Student: The target is a bacterial BrnT family toxin: MLIERLIWDTWNRDHIAQHDVTPEEVEQVISNEYVFFPSYKGRVVVIGLTDTGRALHITLATHGVETYYVVTARVADRKERAYYQKYKDEQQEVSV

The starting nanobody, numbered sequentially along its chain, is: EVQLVESGGGLVQAGGSLRLSCVASGIDLGLDDMAWYRQPPGNERDWVATIDNAGTDYADSVKGRFTVSRDNAKNTLYLQMNSLEPEDTATYYCWDFDNLIWGQGTLVTVSS

In silico complex, binder last:
């Protein structure tokens, strides 16, 4: 999975702010080593760490070639952190 | 110690059939949303089929040829694959959307 660009608008910025997550934190996760898995309706979930080590769940929808809309972002839960630990040294490619 | 273990893969001629199994342990797969994915050699994992309590859904490339089902008494997910073509050659994985667990995969090779 290649992520070249994330799409931000007022709606998704305000939405993730409800979970105490900033667009900068999401961009950090994408810039660091992350893992991903498929979600419903062809969406993908990314799990990774911010520069401060905060683990985030980020749901992405396809918006073009290597371009994704940020649907939501929040702190990763226990199962998601376990997935990250299990797969962080292995990359998997899943079609969205 | 949740595990998903696929089996039933092998070599089959085009036009043939195979039935794949995914046996779960440590969970009750009948309560979860489950899917089959496949990874052709050198390619990404592609969605094949999903089963949940509301029903089933299929990728366009397999509709009418593949059927996903489950036997809750055996804690097993199935994929019946009919009219196989060489393009169906892949490692097949089961996926649990609720527990976030992949199986280790079973290889299907469809020869001309």
């Amino acid at each position: 999975m290649l992520i070249e660009r994330l799409i931000w608008d007022t709606w998704n910025r305000d939405h993730i702010a409800q979970h105490d997550v900033t667009p900068e934190e999401v961009e950090q996760v994408i810039s660091n080593e992350y893992v991903f898995f498929p979600s419903y309706k062809g969406r993908v979930v990314v799990i990774g760490l911010t520069d401060t080590g905060r683990a985030l769940h980020i749901t992405l929808a396809t918006h073009g070639v290597e371009t994704y809309y940020v649907v939501t972002a929040r702190v990763a839960d226990r199962k998601e952190r376990a997935y990250y630990q299990k797969y962080k040294d292995e990359q998997q490619e899943v079609s969205v | 110690e949740v595990q998903l273990v696929e089996s039933g893969g092998g070599l089959v001629q085009a036009g043939g059939s195979l039935r794949l199994s995914c046996v779960a342990s440590g969970i009750d797969l009948g309560l979860d949303d489950m899917a089959w994915y496949r990874q052709p050699p050198g390619n990404e994992r592609d969605w094949v089929a999903t089963i949940d309590n509301a029903g089933t859904d299929y990728a366009d490339s397999v509709k009418g040829r593949f059927t996903v089902s489950r036997d809750n008494a055996k804690n097993t997910l199935y994929l019946q694959m009919n009219s196989l073509e060489p393009e169906d050659t892949a490692t097949y994985y089961c996926w649990d959307f609720d527990n976030l667990i992949w199986g280790q995969g079973t290889l299907v090779t469809v020869s001309s």

Every structure and binding verdict here comes from computation, not experiment.

Is F97R/D98E/L100M predicted to weaken the interaction with the target?

Tutor: Yes, severely, and the mutant has no reliable pose. All three swaps are in CDR3. In the starting binder, Phe97 rests on the target's strand residues Ser39 and Tyr40, Asp98 makes a backbone hydrogen bond to its helical Lys79, and Leu100 lies against its Phe37, Lys79 and Glu80. Trading a ring for a charge may hurt, but the swaps can't be judged separately.

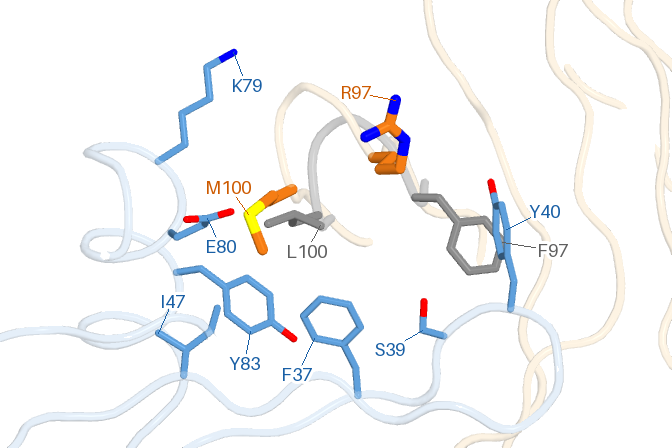
F97R and L100M near target Phe37, Tyr40 and Lys79, with old side chains gray, new ones orange and target residues blue. The close-ups each come from a single predicted structure, whose polar contacts are dashed; the text counts only contacts that most of the models share.

Student: How does D33T/F97L change predicted affinity?

Tutor: It lowers it. In CDR1, Thr33 touches and hydrogen-bonds to the target's Tyr40 as Asp33 does, and Leu97 still meets Ser39 and Tyr40, but the pose shifts. Leucine may fit there less well than a flat ring, though threonine could also be responsible.

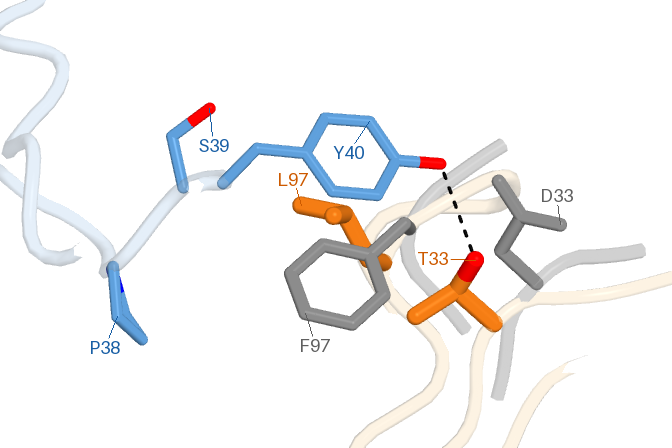
D33T and F97L beside target Pro38, Ser39 and Tyr40.

Student: True or false: N53S/A54K/F97Y would cost the binder some predicted binding.

Tutor: False; it gains, and this mutant becomes the best design so far. Tyr97 keeps an aromatic ring on the target's Ser39 and Tyr40, while CDR2 positions 53 and 54 make no lasting contact before or after. The contacts don't explain the gain.

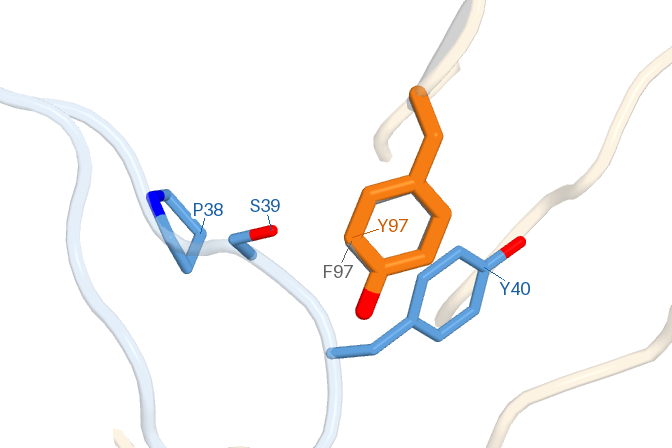
F97Y beside target Pro38, Ser39 and Tyr40.

Student: Does W95I/L100M make this a weaker binder in the model?

Tutor: Yes, far weaker, with no dependable pose. The binder's Trp95, in CDR3, spans the target's Phe37, Pro38 and Tyr83, a largely nonpolar patch that suits a broad ring. Isoleucine probably can't cover it, although Leu100 is replaced too and may share the blame.

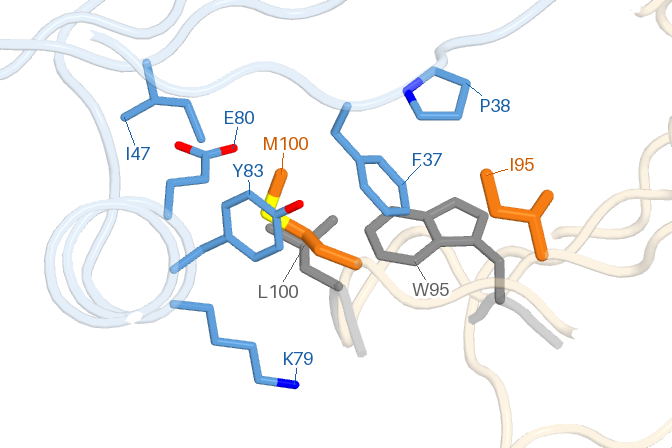
W95I and L100M near target Phe37, Pro38, Lys79 and Tyr83.

Student: Tell me if L100P compromises predicted binding.

Tutor: Yes, badly; this swap alone leaves the pose uncertain. Leucine reaches the target's Phe37 and can lie along the carbon stems of Lys79 and Glu80. Proline is shorter and constrains the backbone, so it may both give up that packing and distort CDR3.

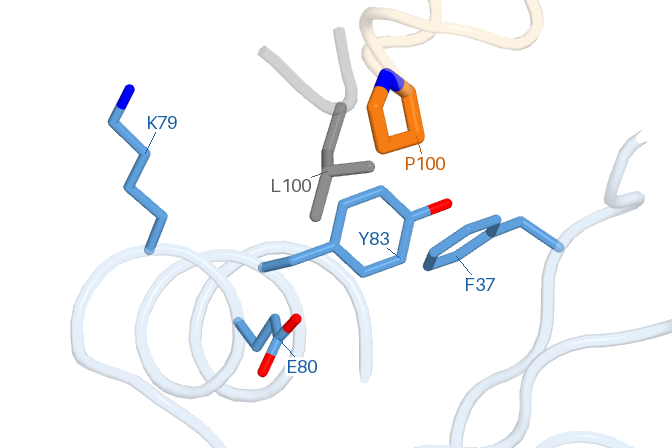
L100P near target Phe37, Lys79, Glu80 and Tyr83.

Student: If we make D33G/Y97F, do we lose predicted affinity?

Tutor: No, we gain it, and both swaps carry forward. Gly33 gives up aspartate's packing on the target's Tyr40 but hydrogen-bonds to it through the backbone. Phe97 reaches Pro38 as well as Ser39 and Tyr40. The binder's Trp95 also gains a hydrogen bond to the Pro38 backbone, and its Asp98 gains one to Tyr40. Trimming these side chains may let the loops settle against the strand.

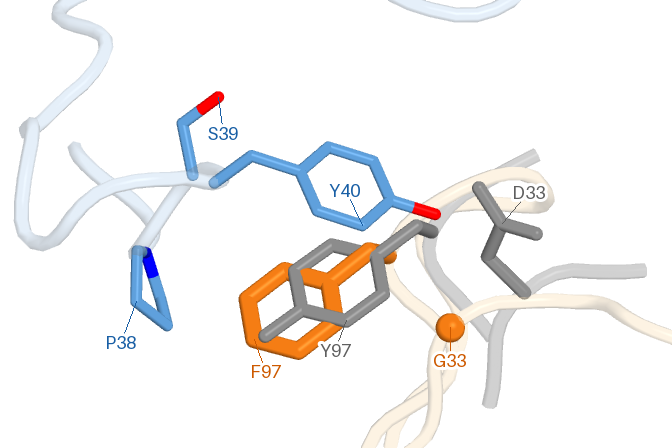
D33G and Y97F beside target Pro38, Ser39 and Tyr40.

Student: Is G33F/F97V/L100W expected to weaken the interaction?

Tutor: Yes, greatly, and no trustworthy pose emerges. Phenylalanine adds bulk where the binder's backbone meets the target's Tyr40, valine removes the ring along Pro38 to Tyr40, and tryptophan may overfill leucine's place by Phe37. Any of these could do the damage.

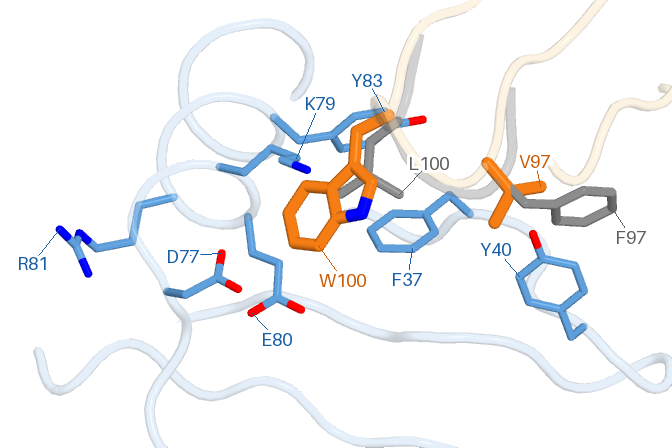
F97V and L100W, overlaid on the earlier design's pose, near target Phe37, Tyr40, Lys79 and Tyr83.

Student: What does F97Y alone do to the modelled affinity?

Tutor: It lowers it. Tyr97 keeps the target's Ser39 and Tyr40 but loses Pro38, and the binder's Asp98 loses its hydrogen bond to Tyr40. The extra hydroxyl may nudge the ring out of place. Tyrosine featured in an earlier gain, but with other swaps; with Gly33 present, the direct comparison favors phenylalanine.

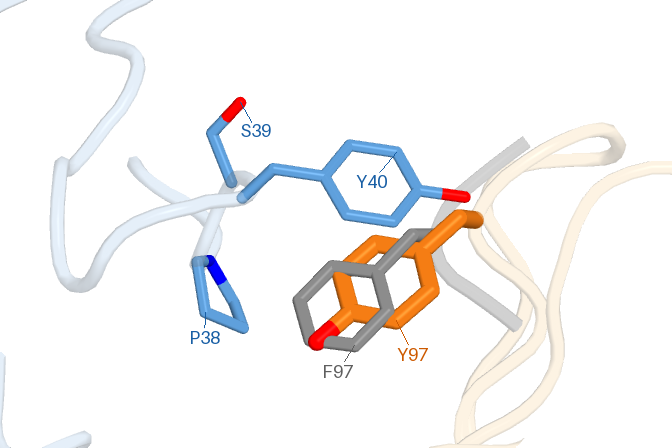
F97Y next to target Pro38, Ser39 and Tyr40.

Student: True or false: L100I would give up some computed binding.

Tutor: False; binding is about the same, and we keep leucine. Ile100 holds on to the target's Phe37 and exchanges Lys79 and Glu80 for Tyr83. This suggests that a medium-sized, branched, nonpolar side chain on Phe37 matters more than which helix residues it touches.

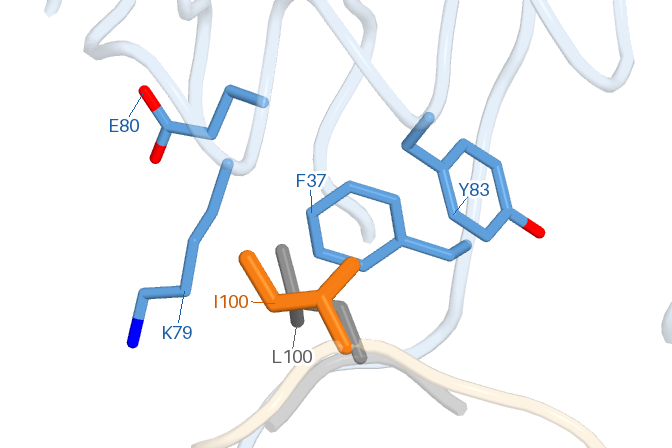
L100I near target Phe37, Lys79, Glu80 and Tyr83.

Student: Might F97H make this a weaker binder, by prediction?

Tutor: Yes, much weaker. His97 touches the target's Phe37 and Tyr40 instead of lying along Pro38, Ser39 and Tyr40. The binder's Trp95 loses its packing and hydrogen bond with Pro38, and Asp98 loses its bond to Tyr40. A smaller, more polar ring seems unable to hold its neighbors in position.

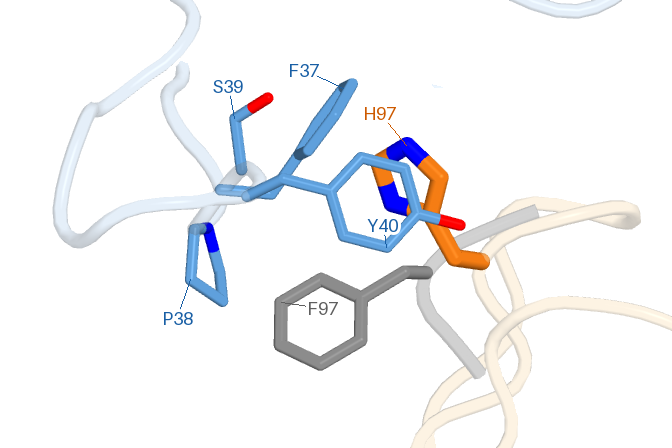
F97H beside target Phe37, Pro38, Ser39 and Tyr40.

Student: Tell me whether F97E/D98H compromises binding in the model.

Tutor: It does, heavily. Glu97 hydrogen-bonds to the target's Ser39 and the Tyr40 backbone, but packs only against Ser39. His98 keeps the backbone bond to Lys79 and loses the bond to Tyr40, while the binder's Trp95 loses its bond to Pro38. The new polar contacts apparently don't repay what the two swaps remove.

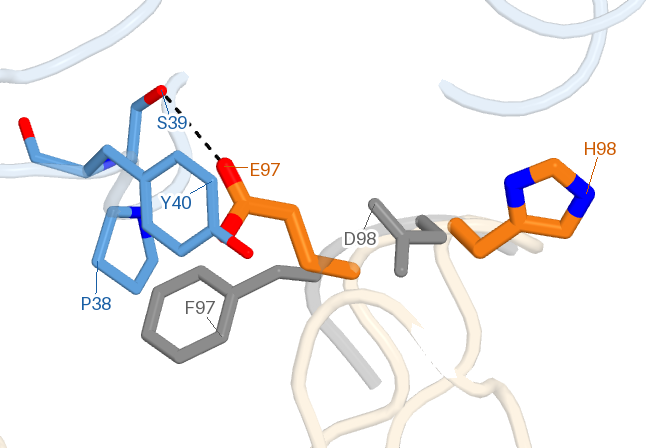
F97E and D98H beside target Pro38, Ser39 and Tyr40.

Student: With D52E, do we lose computed affinity?

Tutor: No, it rises, making this the best design so far. In CDR2, Asp52 only grazes the target's Tyr40, whereas Glu52 packs against it. The charge is unchanged, so the benefit probably comes from the extra methylene's reach.

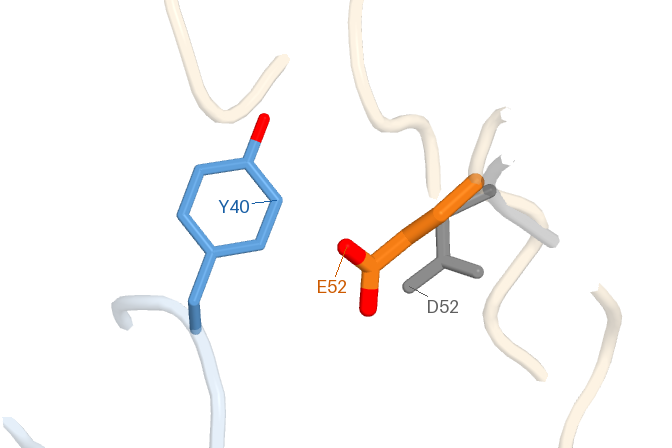
D52E beside target Tyr40.

Student: Does F97W/L100N weaken the predicted interaction?

Tutor: Yes, sharply, and the mutant can't be placed with confidence. Tryptophan may be too large for phenylalanine's spot along the target's Pro38 to Tyr40, and asparagine puts a polar amide where leucine meets Phe37. Either or both could be responsible.

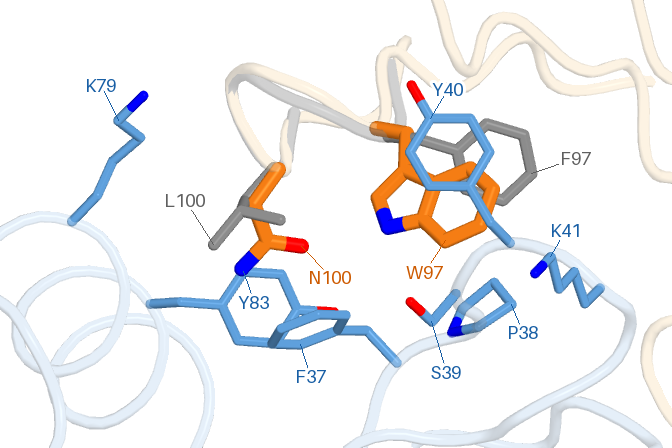
F97W and L100N, overlaid on the earlier design's pose, near target Phe37, Pro38, Tyr40 and Lys79.

Student: How does D98H by itself change the expected affinity?

Tutor: It reduces it. The backbone bond to the target's Lys79 survives, but aspartate's hydrogen bond and packing with Tyr40 go, and the binder's Phe97 slips off Pro38. A short carboxylate seems well placed to accept a bond from the tyrosine hydroxyl and steady the loop.

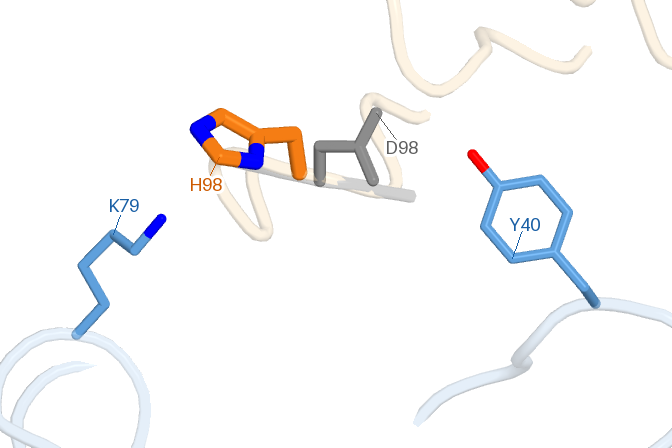
D98H with target Tyr40 and Lys79.

Student: True or false: G33L/F97L/N99L would cost some modelled binding.

Tutor: True, a great deal, and the pose becomes unreliable. Leu33 may crowd the target's Tyr40, and Leu97 removes the ring from the strand. The binder's Asn99 scarcely brushes Lys79, so there is little contact to lose there, but its swap isn't isolated.

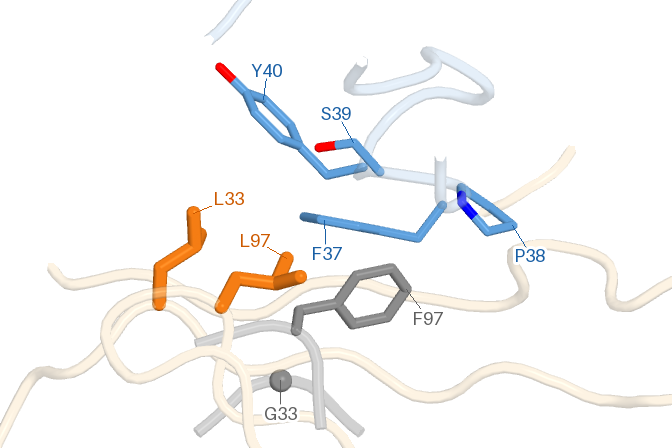
G33L and F97L near target Phe37, Pro38, Ser39 and Tyr40.

Student: Would G33L/D98E be predicted to make this a weaker binder?

Tutor: Yes, far weaker. Leu33 packs on the target's Tyr40 but loses glycine's backbone bond to it. Glu98 keeps the backbone bond to Lys79 yet loses Tyr40, despite having aspartate's charge. The binder's Glu52 also leaves Tyr40, and Trp95 loses its bond to Pro38. Added bulk at either position may disrupt the fit around the tyrosine.

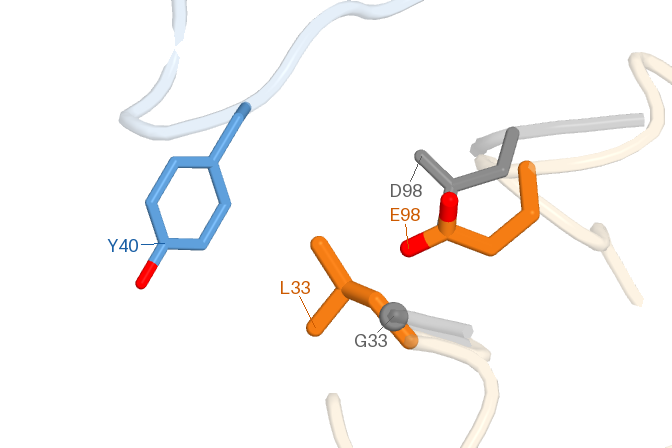
D98E and G33L beside target Tyr40.

Student: Which design is best overall?

Tutor: The one carrying D33G/D52E/N53S/A54K, which has a confidently modelled interface and is predicted to bind far better than the start: EVQLVESGGGLVQAGGSLRLSCVASGIDLGLDGMAWYRQPPGNERDWVATIESKGTDYADSVKGRFTVSRDNAKNTLYLQMNSLEPEDTATYYCWDFDNLIWGQGTLVTVSS

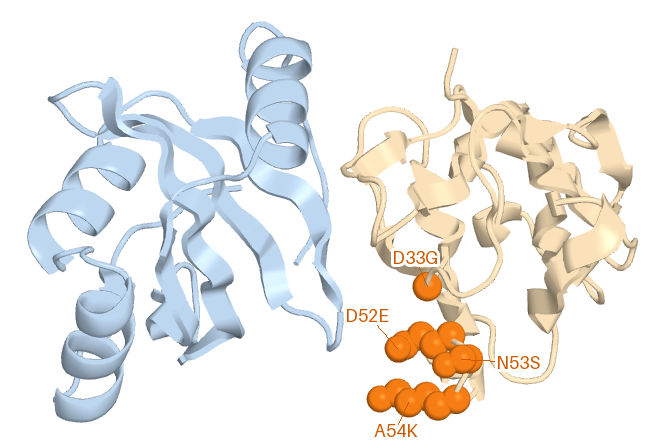
The whole final complex, with the target pale blue, the binder pale orange and side chains that differ from the start as orange spheres.

Student: So what does this target want from a binder?

Tutor: The predictions favor a close fit along its strand from Phe37 to Tyr40 and the neighboring helix. Around Tyr40, they favor a binder with glycine at 33 for backbone hydrogen bonding, glutamate at 52 for reach, and aspartate at 98, whose backbone also bonds to Lys79. Phenylalanine at 97 lies along Pro38 to Tyr40, tryptophan at 95 covers Phe37, Pro38 and Tyr83, and leucine or isoleucine at 100 meets Phe37.

The binder's framework contributes too, though no swap tests it. Tyr37 and Trp102 pack on the target's Pro38 and Val94, Trp102 hydrogen-bonds to Tyr83, and Glu44, Arg45 and Asp46 engage the target's loop from Glu93 to Ser95.

The predictions argue against histidine at 97 or 98, proline at 100 and, more mildly, tyrosine at 97 alongside Gly33. Bulk at 33, a smaller residue at 95, and charged or aliphatic residues at 97 also look unfavorable, though those appear only in combination with other swaps.